User: Which surface of the target does this minibinder cover? The target is nuclear transport factor 2 from Entamoeba.

Target sequence: MSQEQLIQFATQFVNVFYNAFDTNKANLANFFQQMSTLTFETSTVQGQQAVLEKIQSLPFSSTKHVVSVIDAQQIPSNGVTMVLIKVIGKLSIDNENPHLFTETFVLAQNNGNWFVLNDIMRLADI

Starting binder, 75 residues: SKEEAEKQLKNLANFAKTLMKFVESKEDLDKFYKNILNFLKDFKESSGVDEEEFEKLIKKVKDQYEERLKELESQ

Co-folded model of the target and the binder:
Amino acid sequence: MSQEQLIQFATQFVNVFYNAFDTNKANLANFFQQMSTLTFETSTVQGQQAVLEKIQSLPFSSTKHVVSVIDAQQIPSNGVTMVLIKVIGKLSIDNENPHLFTETFVLAQNNGNWFVLNDIMRLADI
Amino acid sequence: SKEEAEKQLKNLANFAKTLMKFVESKEDLDKFYKNILNFLKDFKESSGVDEEEFEKLIKKVKDQYEERLKELESQ
């Protein structure tokens, strides 16, 4: 894929992912598999069910993600295409003033099915 | 190779179909569908995938769009 194609692909994923996060967290399970790892702040969990439980356990009544920057790179792999995505934006929690956040995704394929292999999320207000 | 490009396009189209299932409004679905069609067409042109194979995959993406649209309109 060209750099422009990578950004287009990443943007479509990120928009759907954050819309699901902000409106219906149960749907997020469909993006993760057994080998997936999520780090949310200082908490790391592995597995589709553990990721969903972590996201649903967050003490947030409502969220709104506003994306500012998306970067994407194709990760060199032996026979498996993977995409690294870096997101920078603002996250409003419970209708409060937004926080700066960064999130990194690695998208991979399992039997031709794309999924989130890795997800690292950090509130970045210093 | 052409076979690798067809496999990649198939996997990208399948992912687009999966993502469409979780789009929660008609406005967002229409934007997603337009953007995904443009992306898949650009990939096909840059990779040289056969028109017949591309048309099969686009049909499946269109069918998913129409199914999701019907679901949203019934809410």
């Amino acid at each position: 894929m060209s750099q422009e194609q990578l950004i287009q692909f990443a943007t479509q994923f990120v928009n759907v992912f954050y819309n699901a996060f902000d409106t219906n967290k149960a749907n997020l399970a469909n993006f993760f598999q057994q080998m997936s790892t999520l780090t949310f702040e200082t908490s790391t969990v592995q597995g589709q069910q553990a990721v969903l439980e972590k996201i649903q356990s967050l003490p947030f009544s409502s969220t709104k993600h506003v994306v500012s920057v998306i970067d994407a790179q194709q990760i060199p792999s032996n026979g498996v295409t993977m995409v690294l995505i870096k997101v920078i934006g603002k996250l409003s929690i419970d209708n409060e003033n937004p926080h700066l956040f960064t999130e990194t995704f690695v998208l991979a394929q399992n039997n031709g099915n794309w999924f989130v292999l890795n997800d690292i999320m950090r509130l970045a207000d210093i | 190779s052409k076979e690798e490009a067809e496999k990649q396009l198939k996997n990208l189209a399948n992912f687009a179909k999966t993502l469409m299932k979780f789009v929660e409004s008609k406005e967002d679905l229409d934007k997603f569908y337009k953007n995904i069609l443009n992306f898949l067409k650009d990939f096909k042109e840059s990779s040289g995938v056969d028109e017949e194979e591309f048309e099969k995959l686009i049909k499946k993406v269109k069918d998913q769009y129409e199914e999701r649209l019907k679901e949203l309109e019934s809410q």

Model: Two binder helices cover a mostly helical face near the target's N-terminus. It includes the hydrophobic Phe9, Phe13, Val16, Phe31 and Trp114, along with polar residues such as Gln5, Gln12 and Asn27. All structures and outcomes here are computed predictions, untested by experiment.

User: The starting design is our first reference, the best so far. I'm considering glycine in place of binder Asn11. Does that bind better or worse?

Model: Asn11, in the first helix, hydrogen-bonds to target Gln109 and touches Gly112. Predicted binding drops. Glycine makes a backbone hydrogen bond to target Trp114, but both original contacts go, and its flexibility may loosen the helix.

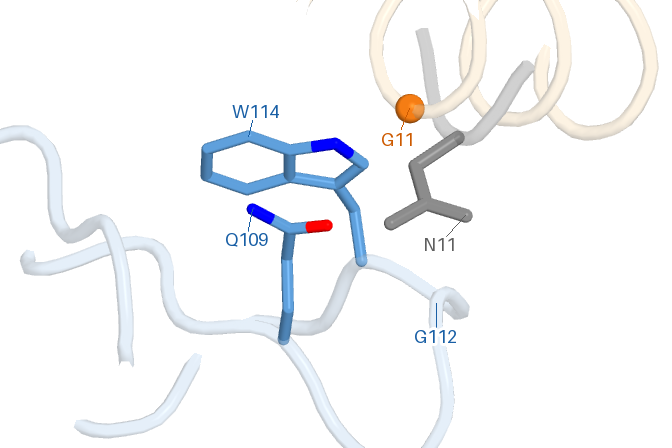
Glycine (orange) in place of Asn11 (gray), with target Gln109, Gly112 and Trp114 in blue. Each close-up shows one of several predicted models, with close polar atoms joined by dashes; the discussion ignores those that don't recur across predictions.

User: Would binding be better or worse with aspartate in place of Glu27?

Model: Glu27, in the binder's second helix, has no stable target contact. Predicted binding is similar. Aspartate keeps the charge and makes no lasting contact either.

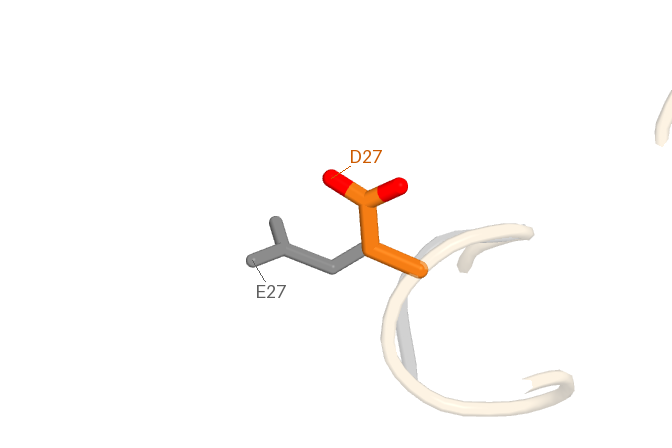
Aspartate in place of Glu27, with no target residue near enough to draw.

User: Does arginine in place of binder Phe32 strengthen or weaken the complex?

Model: This second-helix ring rests against target Gln12 and Val16. The mutation is predicted to weaken the complex greatly. No reliable binding arrangement emerges, perhaps because a charged group is a poor cover for valine.

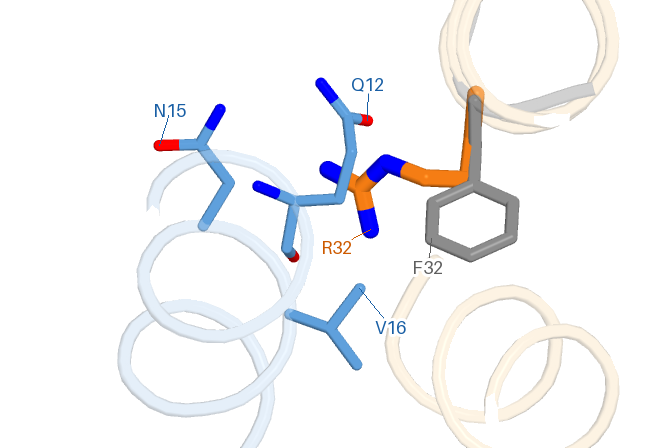
Arginine in place of Phe32, overlaid on the reference pose, with target Gln12, Asn15 and Val16.

User: Consider glutamate in place of binder Phe43. Does it raise, lower or preserve binding?

Model: Phe43, farther along that helix, touches target Met1. The mutation sharply lowers predicted binding and leaves the binder's placement uncertain. A carboxylate probably cannot replace the ring's hydrophobic packing against methionine.

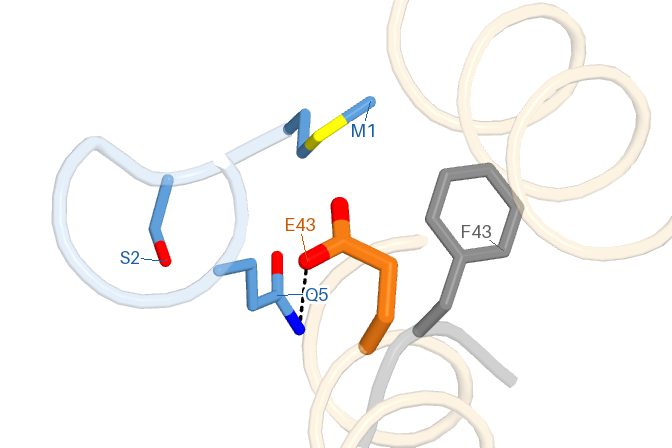
Glutamate in place of Phe43, with target Met1, Ser2 and Gln5.

User: Will arginine in place of Lys7 let the binder engage more strongly?

Model: Lys7, in the binder's first helix, has no steady partner on the target. Yes, the predicted engagement is stronger, and this becomes the reference. Arginine finds no steady partner either, while binder Asn35 and Ile36 lose touch with target Gln12, so the contacts don't explain the gain.

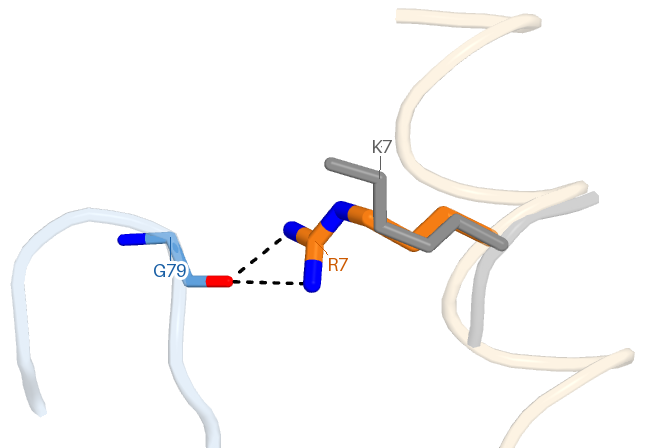
Arginine in place of Lys7, with target Gly79.

User: Rate glutamine in place of binder Phe22: helps, hurts or neutral?

Model: Phe22, at the end of the first helix, lies against target Asn27, Asn30 and Phe31. The mutation hurts predicted binding. Glutamine keeps those neighbours, reaches Val16 and hydrogen-bonds to Asn27, while binder Asp42 loses a hydrogen bond to target Gln5. Burying an amide beside hydrophobic residues may cost more than the new bond repays.

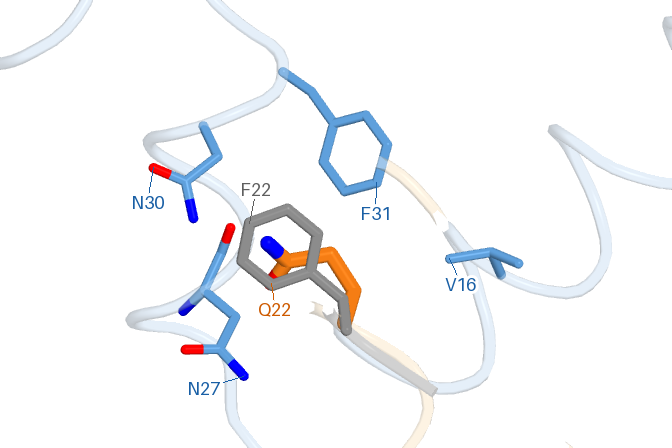
Glutamine in place of Phe22, with target Val16, Asn27, Asn30 and Phe31.

User: I'm deciding whether to order lysine in place of binder Leu19. Does it bind better or worse than the reference?

Model: Leu19 reaches from the first helix to target Phe13, Val16 and Phe31. Predicted binding is far worse. The binder has no dependable pose, probably because this greasy patch offers nothing to offset a buried charge.

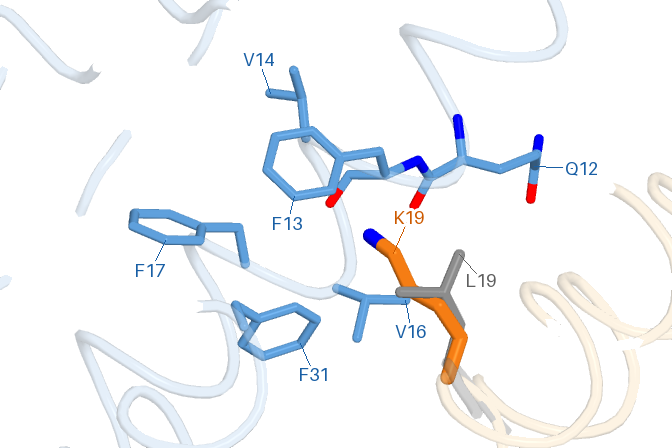
Lysine in place of Leu19, overlaid on the reference pose, with target residues including Phe13, Val16 and Phe31.

User: Would it bind better or worse with isoleucine in place of Leu19?

Model: Compared with leucine on that same patch, much worse, the predictions suggest. Again no convincing pose emerges. Isoleucine is also hydrophobic, so shape probably matters too: branching next to the backbone alters packing and suits a helix less well.

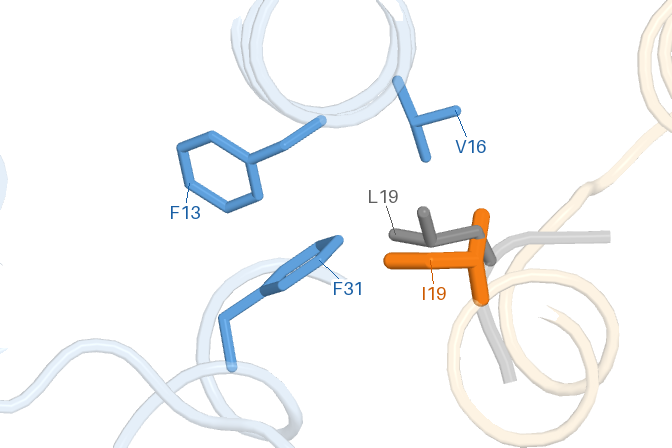
Isoleucine in place of Leu19, with target Phe13, Val16 and Phe31.

User: Does alanine in place of binder Phe22 strengthen or weaken the complex?

Model: The reference still has the ring against target Asn27, Asn30 and Phe31. Alanine greatly strengthens the modelled complex and joins Arg7 in the new reference. It touches only Phe31, but binder Thr18 now meets target Phe31, binder Val23 meets target Val16, and binder Glu24 hydrogen-bonds to target Asn24. A small nonpolar residue may let this stretch settle closer than phenylalanine or glutamine allows.

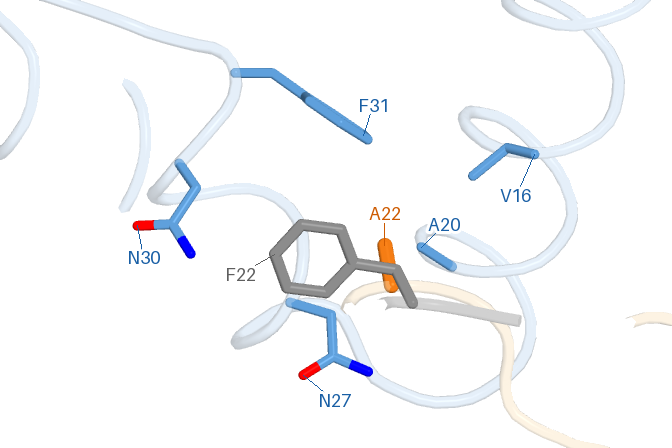
Alanine in place of Phe22, with target Val16, Ala20, Asn27, Asn30 and Phe31.

User: Take leucine in place of binder Thr18. Does it raise, lower or preserve binding?

Model: Thr18, in the first helix, now touches target Phe31. The mutation preserves predicted binding, so the reference stays. Leucine reaches target Asn30 as well, but binder Asp42 loses its backbone hydrogen bond to target Gln5, and the changes may cancel.

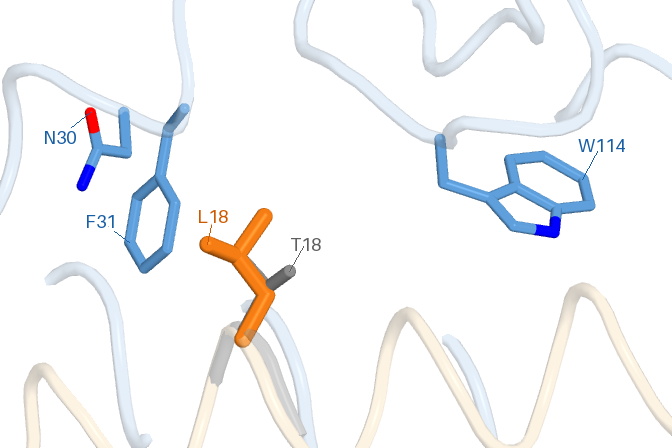
Leucine in place of Thr18, with target Asn30, Phe31 and Trp114.

User: Will proline in place of binder Lys21 give stronger engagement?

Model: Lys21 only grazes target Asn27. No, engagement is expected to be weaker. Proline grazes the same residue, but binder Thr18 loses contact with target Phe31. Lacking a backbone amide hydrogen, proline probably distorts the end of the first helix.

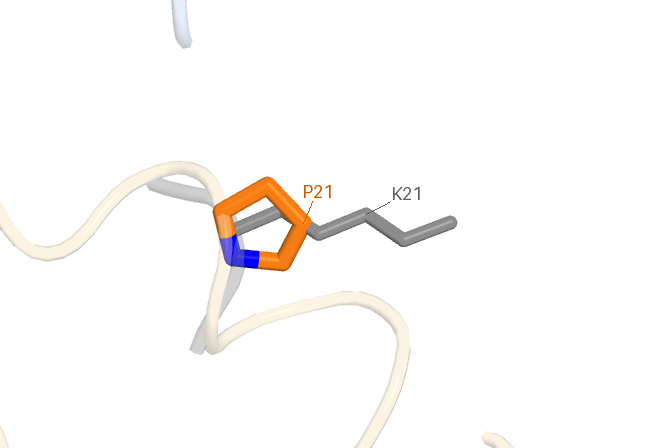
Proline in place of Lys21, with no target residue close enough to show.

User: Does glutamate in place of binder Gln8 help, hurt or make no difference?

Model: This first-helix glutamine has no persistent target contact. The trial is neutral for predicted binding. Glutamate gains a hydrogen bond to target Thr81, which may merely replace bonds to water, and is not carried forward.

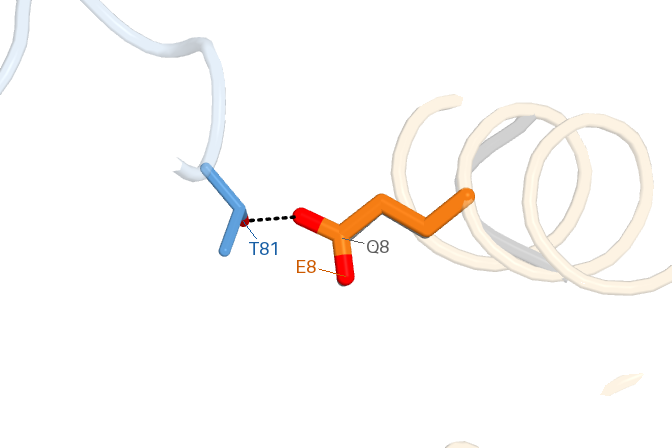
Glutamate in place of binder Gln8, with target Thr81.

User: Suppose I order phenylalanine in place of binder Asn11. Is that better or worse than the reference?

Model: Asn11 still hydrogen-bonds to target Gln109 and touches Gly112. Computed binding is worse. The ring touches both but cannot make that bond, and new hydrogen bonds from nearby binder residues to target Gly112 and Asn113 come with lost contacts on the binder's second helix. Together with the glycine trial, this suggests that the Gln109 bond matters.

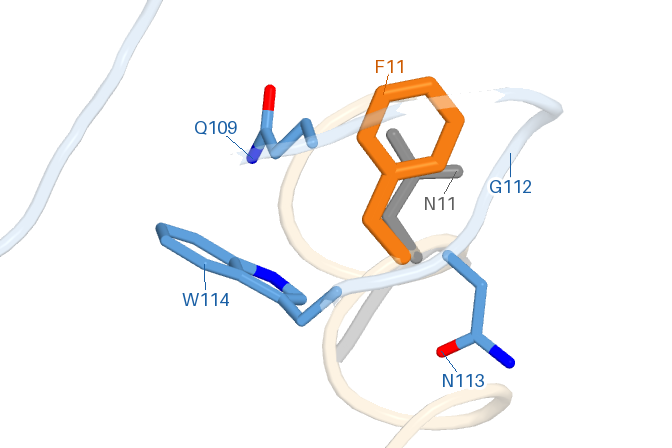
Phenylalanine in place of Asn11, with target Gln109, Gly112, Asn113 and Trp114.

User: Would the binder do better or worse with lysine in place of Asp30?

Model: Asp30, in the binder's second helix, makes no lasting target contact. Neither; predicted binding is about the same. Lysine makes none either, which probably explains why reversing the charge matters little.

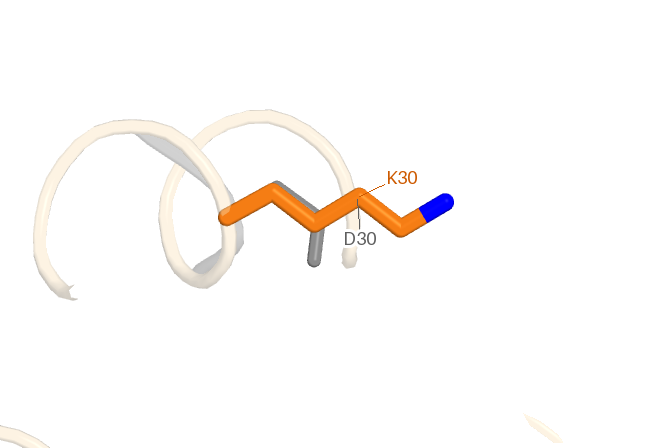
Lysine in place of Asp30, with no target residue within drawing range.

User: Does glutamate in place of binder Phe39 strengthen or weaken the complex?

Model: Phe39, in the second helix, sits against target Met1, Gln5 and Phe9. The mutation weakens the predicted complex severely. Glutamate instead hydrogen-bonds to target Gln8 and Gln12, while binder Leu12 loses target Phe9 and Trp114. New polar bonds apparently cannot make up for the lost hydrophobic packing.

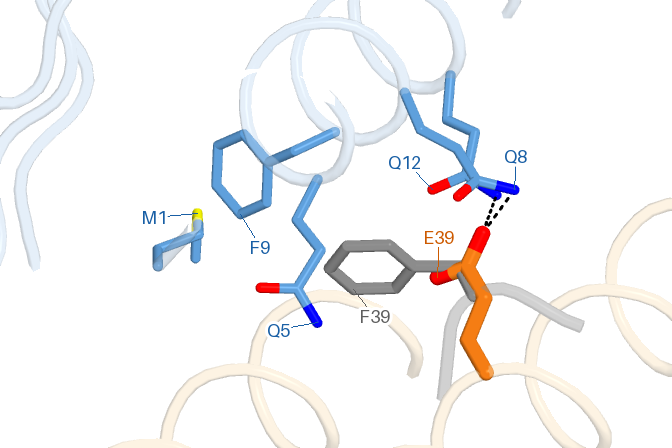
Glutamate in place of Phe39, with target Met1, Gln5, Gln8, Phe9 and Gln12.

User: Consider glycine in place of binder Leu12. Is binding raised, lowered or preserved?

Model: Leu12, in the first helix, nestles against target Phe9 and Trp114. Predicted binding is much lower, with no trustworthy placement of the binder. Glycine likely leaves those rings uncovered and may destabilize the helix.

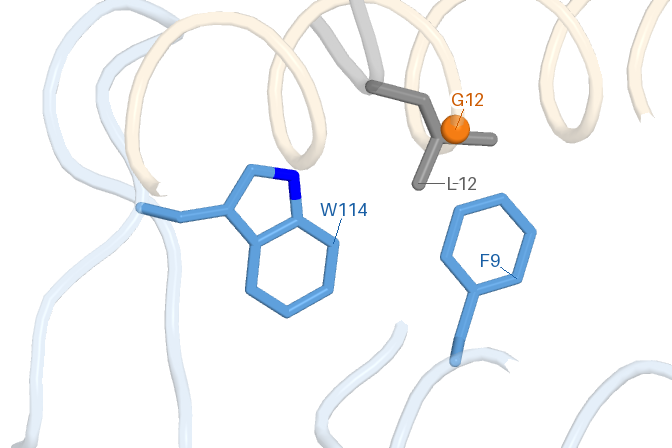
Glycine in place of Leu12, with target Phe9 and Trp114.

User: Will glutamine in place of Phe15 let the binder hold on more strongly?

Model: Binder Phe15, a turn farther along, meets target Phe9, Phe13 and Trp114. No, far less strongly, according to the prediction. The pose becomes uncertain, plausibly because a polar amide fits this aromatic cluster poorly.

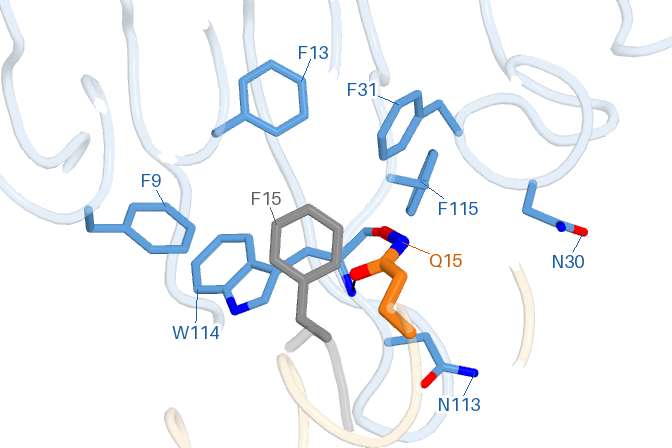
Glutamine in place of Phe15, with target residues including Phe9, Phe13 and Trp114.

User: Which design comes out best overall?

Model: The one with arginine in place of Lys7 and alanine in place of Phe22. Its predicted binding is far better than the starting design's, and its interface is modelled with confidence.

Final binder: SKEEAERQLKNLANFAKTLMKAVESKEDLDKFYKNILNFLKDFKESSGVDEEEFEKLIKKVKDQYEERLKELESQ

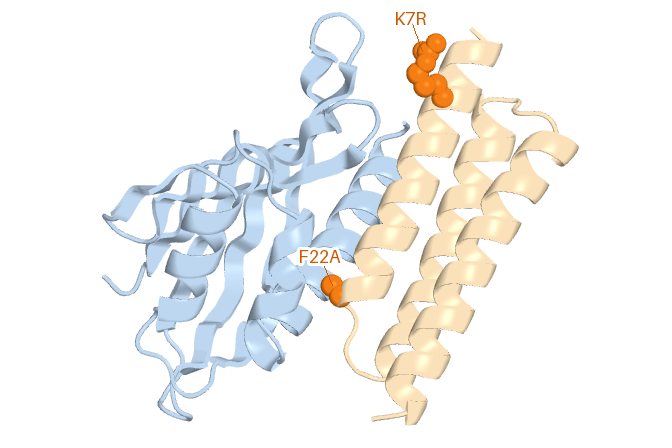
The final complex, with the target pale blue, the binder pale orange, and the changed side chains, Arg7 and Ala22, as orange spheres.

User: What does this target want from a binder?

Model: The predictions favor well-fitted hydrophobic side chains from both helices. On the first, binder Leu12, Phe15 and Leu19 cover target Phe9, Phe13, Val16, Phe31 and Trp114. On the second, binder Phe32, Phe39 and Phe43 cover a strip running from target Val16 to Met1.

They also favor small, nonpolar alanine at binder position 22, which seems to let its neighbours reach the target, and asparagine at 11 for its hydrogen bond to target Gln109. Arginine is preferred at 7, though no contact shows why. Binder positions 8, 18, 27 and 30 tolerate the mutations tried.

The predictions argue against charged or polar replacements in the hydrophobic patch, glycine or proline at the first-helix positions tried, and even isoleucine at 19. An extra hydrogen bond is not enough by itself to improve predicted binding, especially when it costs hydrophobic packing.